# Editing a minibinder against a Sulfitobacter integrase DNA-binding domain-containing protein

The target was an integrase DNA-binding domain-containing protein from Sulfitobacter.

Target sequence: MFSIFHKLTEADAQRAAVGRHAAGRGLSLCRDESGAAEWTLDFEMNGERRELRLGAYPEMSVKVARAEAAKWRRLVRSGFDPTIQQEKIRADAARNLHQFYC

Starting minibinder: SSEFEKKMEKLLALLKSKANSPEMRQMLQKAKNFFDIVMDDIELIMDNAEENGEPSEKEVEAYAEKMAQKRLKHFIKENKPVLDKVLASQ

Every structure and every effect on binding described here came from computer prediction, and none was measured.

## Helix 2 and the target's lysines and arginines

The first candidate combined D47E and E51D in the binder's helix 2, for a large predicted loss. D47 had formed a salt bridge with target R66 and a backbone hydrogen bond with K63, while E51 had paired with K63's charge. Afterwards E47 only grazed the target and D51 had no stable partner. Both edits preserved charge, so the reach of the carboxylates probably mattered. The starting sequence remained the best design so far.

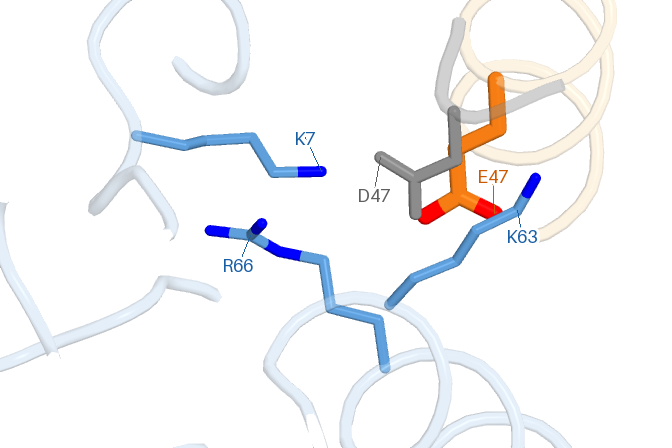
D47E beside target K7, K63 and R66, with the old side chain in gray, the new one in orange and target residues in blue. Throughout, dashed lines are the polar contacts of just the one model drawn; the description keeps to bonds found in a majority of the models.

D36I with M39E, also in helix 2, was predicted to be harmful. I36 kept a backbone hydrogen bond to target R25, but traded the aspartate's salt bridges with R25 and R77 for packing against R73 and R77. E39 gained a salt bridge to R25 while giving up the methionine's contact with target F2 and I4. The new charge pair apparently could not make up for what was removed.

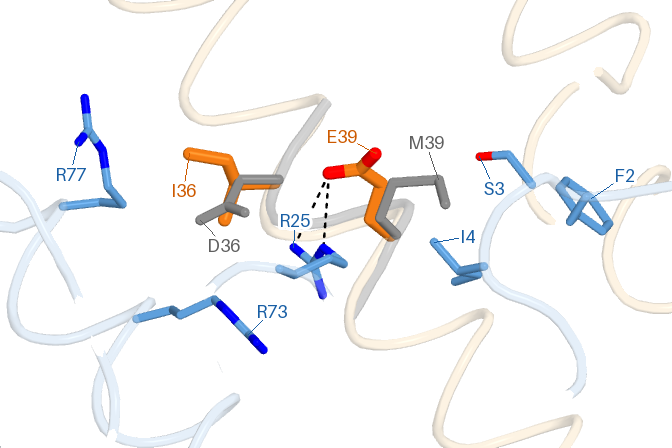
D36I and M39E near target F2, I4, R25, R73 and R77.

Pairing E43Y in helix 2 with E57A in helix 3 gave a predicted loss. E43 had rested on target I4 and formed a salt bridge with R25. The tyrosine instead hydrogen-bonded to the backbone of target F5 and lay against K7, G24 and R66, while A57 lost the glutamate's contact with F5. The whole binder shifted, taking its S2 and F4 off target F2.

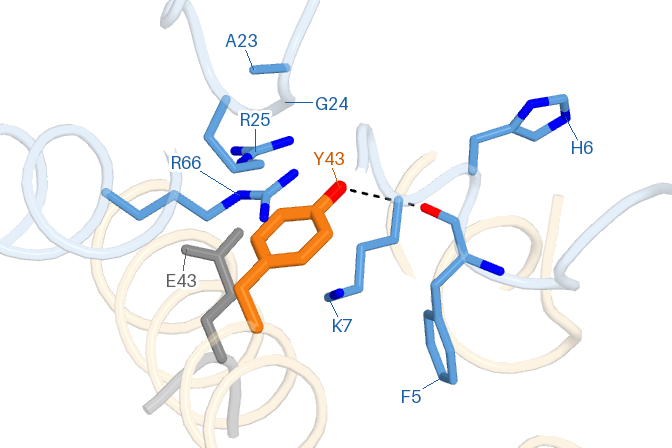
E43Y among target F5, K7, G24, R25 and R66.

D47I plus E57L was predicted to be harmful. L57 still leaned on target F5, and I47 still lay against K63 and R66, but an isoleucine cannot form a salt bridge. Binder E43 picked up a bridge to R66 instead. Losing the charge at 47 may have contributed, although the edits were not separated.

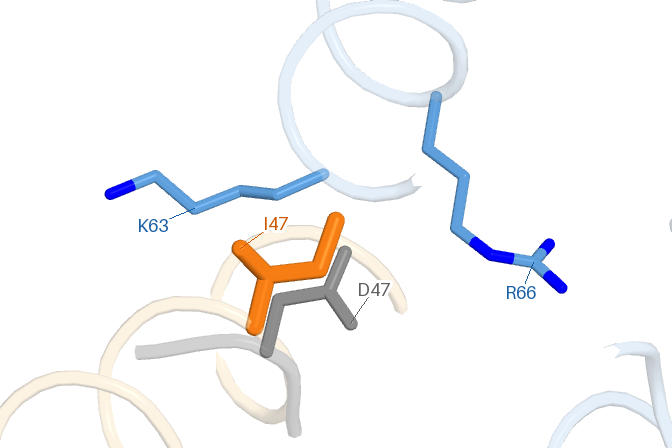
D47I next to target K63 and R66.

## The flanking helices and the acidic positions of helix 2

The helix 3 edits E57Q and A68Q produced a predicted loss. E57 had touched target F5 and A68 had only brushed F2, and neither glutamine found a lasting contact. Binder S2 and F4 also came away from target F2. The contacts do not show why such modest edits disturbed the binder's N-terminus.

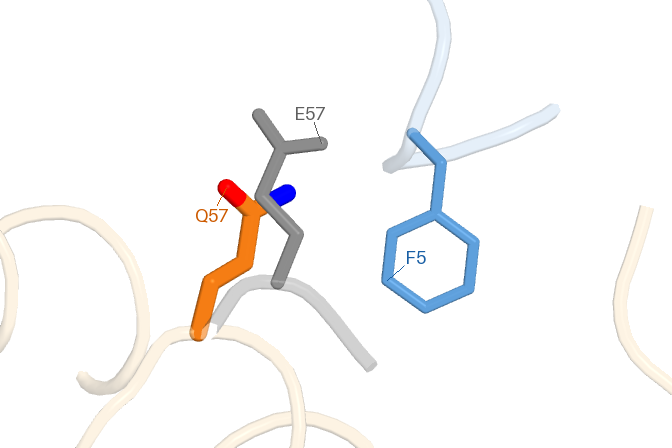
E57Q near target F5.

D36W with D47Q was predicted to be very harmful. The pair removed the charges that had engaged target R25 and R77 at one end of the helix 2 contact and R66 toward the other. The binder could no longer be placed reliably, so the new side chains' contacts were unknown. Lost charge pairing and the tryptophan's bulk were both plausible causes.

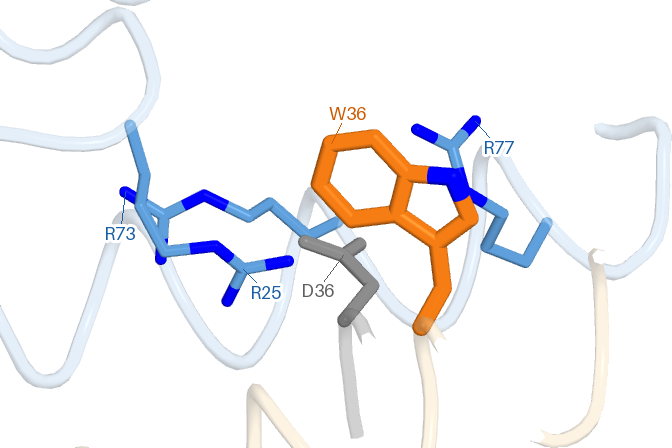
D36W with target R25, R73 and R77.

Next came E43Y with the helix 3 edit A64L, a predicted loss. Y43 again gave up the salt bridge to target R25, this time bonding to the H6 backbone and resting on K7 and R66. The binder slid, and L64 met target F5 where the alanine had met F2. Both candidates carrying Y43 had now moved, which suggested that the neutral ring fitted poorly in the original arrangement.

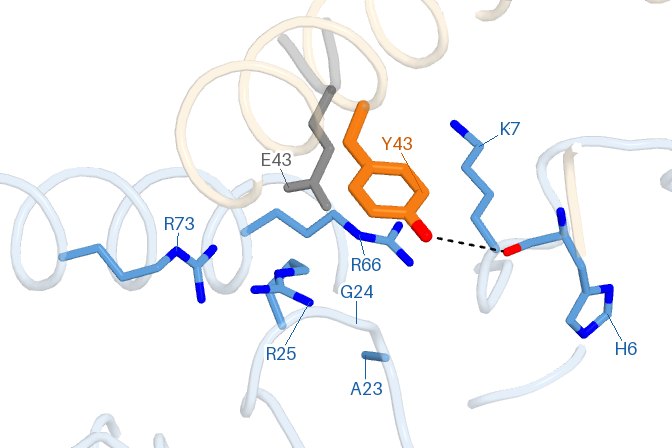
E43Y beside target H6, K7, R25 and R66.

A large predicted loss followed from D36V and E51F. Both put a hydrophobic side chain where an acid had faced positive charge, from target R25 and R77 for D36 and from K63 for E51. No trustworthy binding arrangement emerged, consistent with helix 2 depending on those attractions.

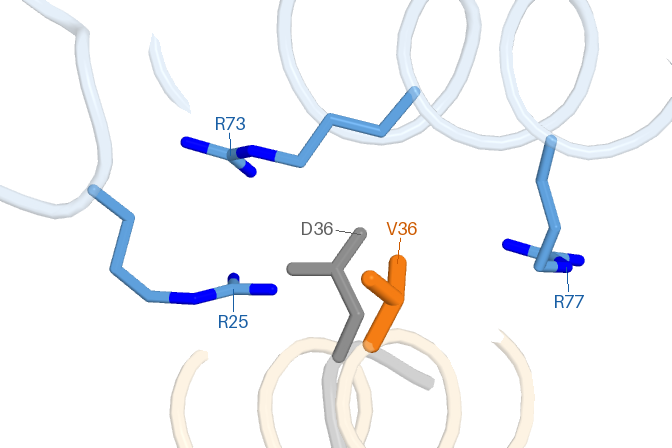
D36V near target R25, R73 and R77.

The candidate carrying E5R and D36T was predicted to be severely harmful. E5, in helix 1, had hydrogen-bonded to target S3 and its backbone and had rested on F2. The edits reversed that residue's charge and neutralized position 36, and the binder's placement became uncertain. Every replacement for D36 had removed its charge and accompanied a predicted loss, though always alongside another edit.

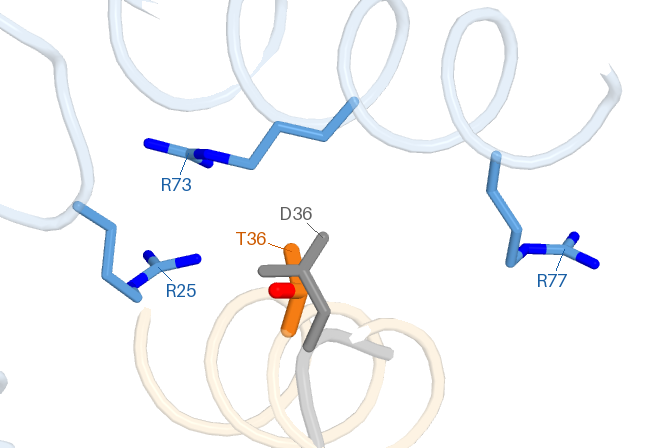
D36T facing target R25, R73 and R77.

## Around the target's N-terminus

K18N with A64L was predicted to be harmless, with no real gain either. Position 18 in helix 1 stayed clear of the target, and L64 sat against target F2 as the alanine had. Binder E61 lost a hydrogen bond to the target's M1 backbone, while binder L44 gained contact with target A67. Leucine's acceptability here pointed to E43Y as the likelier problem in their earlier pairing. The starting sequence stayed in place.

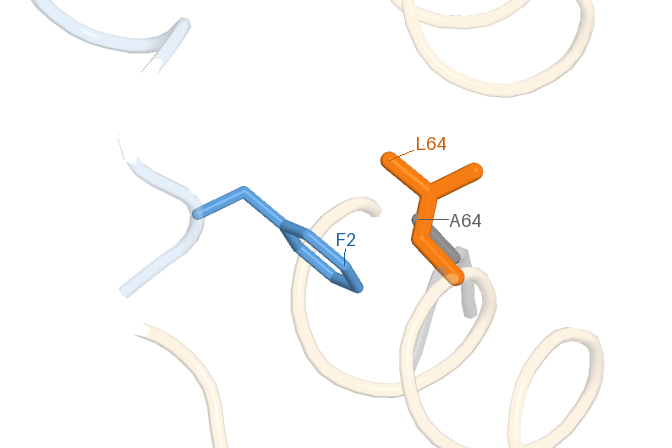
A64L against target F2.

S2D in the binder's opening loop, together with A68G, was also predicted to be harmless. S2 had made a backbone-to-backbone hydrogen bond with target M1 and touched F2, whereas D2 only skimmed them. G68 lost the alanine's faint contact with F2. These peripheral contacts therefore seemed dispensable, but neither edit was carried forward.

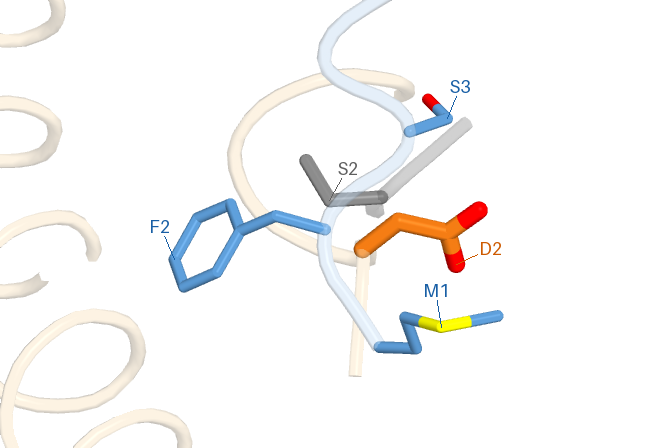
S2D alongside target M1, F2 and S3.

E5F and A64K together brought a large predicted loss. The new phenylalanine could not reproduce the glutamate's side-chain hydrogen bonding to target S3 and made no lasting contact. K64 left target F2 and only brushed I4, and binder M39 and I42 lost their hold on I4 too. Removing the polar anchor or putting a charge near these hydrophobic residues could each have loosened the fit.

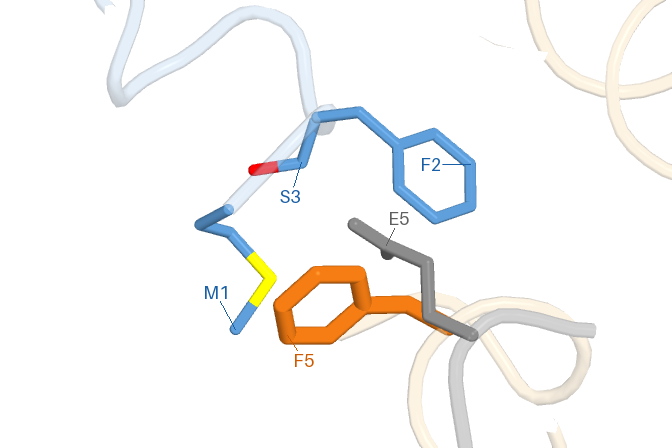
E5F near target M1, F2 and S3.

E43T combined with E65V in helix 3 was predicted to be harmful. T43 touched target R66 but lost the glutamate's contacts with I4 and R25, and V65 no longer reached target F2. The binder shifted, as it had with Y43. Since a small and a large neutral replacement both accompanied a shift, the E43 salt bridge to R25 may have helped hold the helix in position.

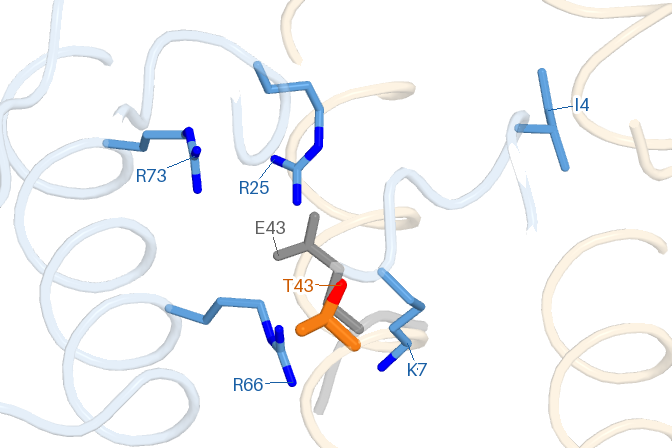
E43T among target I4, R25 and R66.

## Along the length of helix 2

I37M with I42V gave a predicted gain. V42 kept the isoleucine's packing against target F2 and I4 with a side chain shorter by one carbon, while M37 touched R77 more lightly than I37 had. Elsewhere, binder E61 lost its hydrogen bond to the M1 backbone and E65 left F2. A slightly easier fit at 42 was conceivable, but the contacts did not explain the gain. Both edits were kept in the new best design so far.

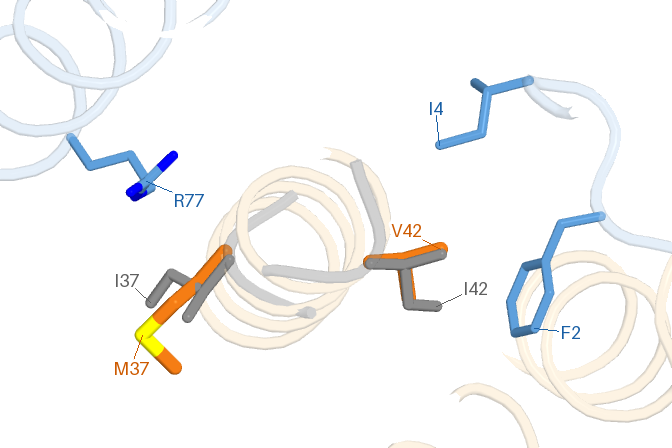
I42V and I37M with target F2, I4 and R77.

Adding I45S and E51D to that design was predicted to be helpful. Position 45 had no stable target contact as either residue. E51 had by then been only grazing target K63, and the shorter D51 formed a salt bridge with it. Binder E43 also gained packing against R66, and L44 against A67. Both edits were carried forward, with the credit unassigned. E51D had been part of a large predicted loss with D47E, so either D47E was the trouble there or the value of D51 depended on its surroundings.

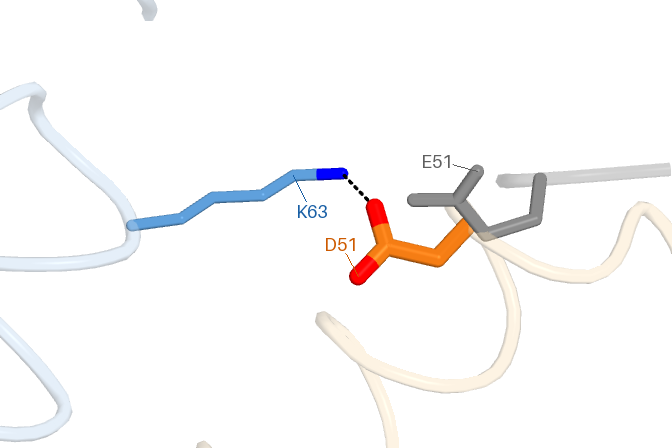
E51D next to target K63.

D40W and D47Y, made on that updated design, caused a large predicted loss. D40 had formed salt bridges with target R25, R73 and R77 and rested on A70, while D47 had bridged K7 and R66. With bulky neutral rings at both positions, no dependable placement was found. Lost charge and crowding could both have contributed, and the edits were dropped.

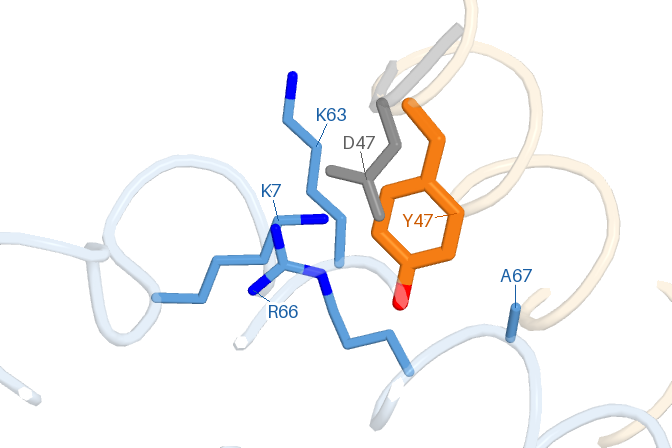
D47Y near target K7, K63, R66 and A67, with the variant laid onto the earlier design's pose.

## What this target wants from a binder

The best design overall carried I37M, I42V, I45S and E51D. It showed a large predicted gain over the start, with a confidently modelled interface.

Final sequence: SSEFEKKMEKLLALLKSKANSPEMRQMLQKAKNFFDMVMDDVELSMDNAEDNGEPSEKEVEAYAEKMAQKRLKHFIKENKPVLDKVLASQ

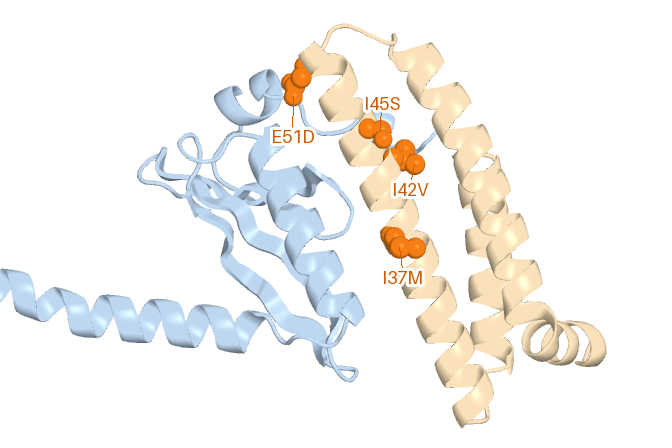
The whole final complex, with the target in pale blue, the binder in pale orange and the side chains that differ from the start as orange spheres.

The predictions favored an acidic stripe along binder helix 2. D36 and D40 met the target's R25 and R77, D40 also met R73, and E43 paired with R25. Further along, D47 engaged K7 and R66, while E50 and D51 engaged K63. Length appeared to matter as well as charge, since even glutamate at 47 accompanied a predicted loss.

They also favored hydrophobic cover for the target's N-terminal F2, I4 and F5, supplied by binder F4, M39, V42, M46 and a nonpolar residue at 64, where alanine or leucine fitted. Around that patch, binder E5 hydrogen-bonded to target S3, E61 bonded to the F2 backbone, and E57 rested on F5. Binder positions 2, 18 and 68 tolerated the edits that were tested together in the harmless candidates.

The changes to avoid, by these predictions, were neutral or bulky replacements for the acids at 36, 40, 43 and 47, removal of E5, and charges at 39 or 64. Because every candidate changed two residues, the support was strongest where a pattern recurred, at binder positions 36, 43 and 47.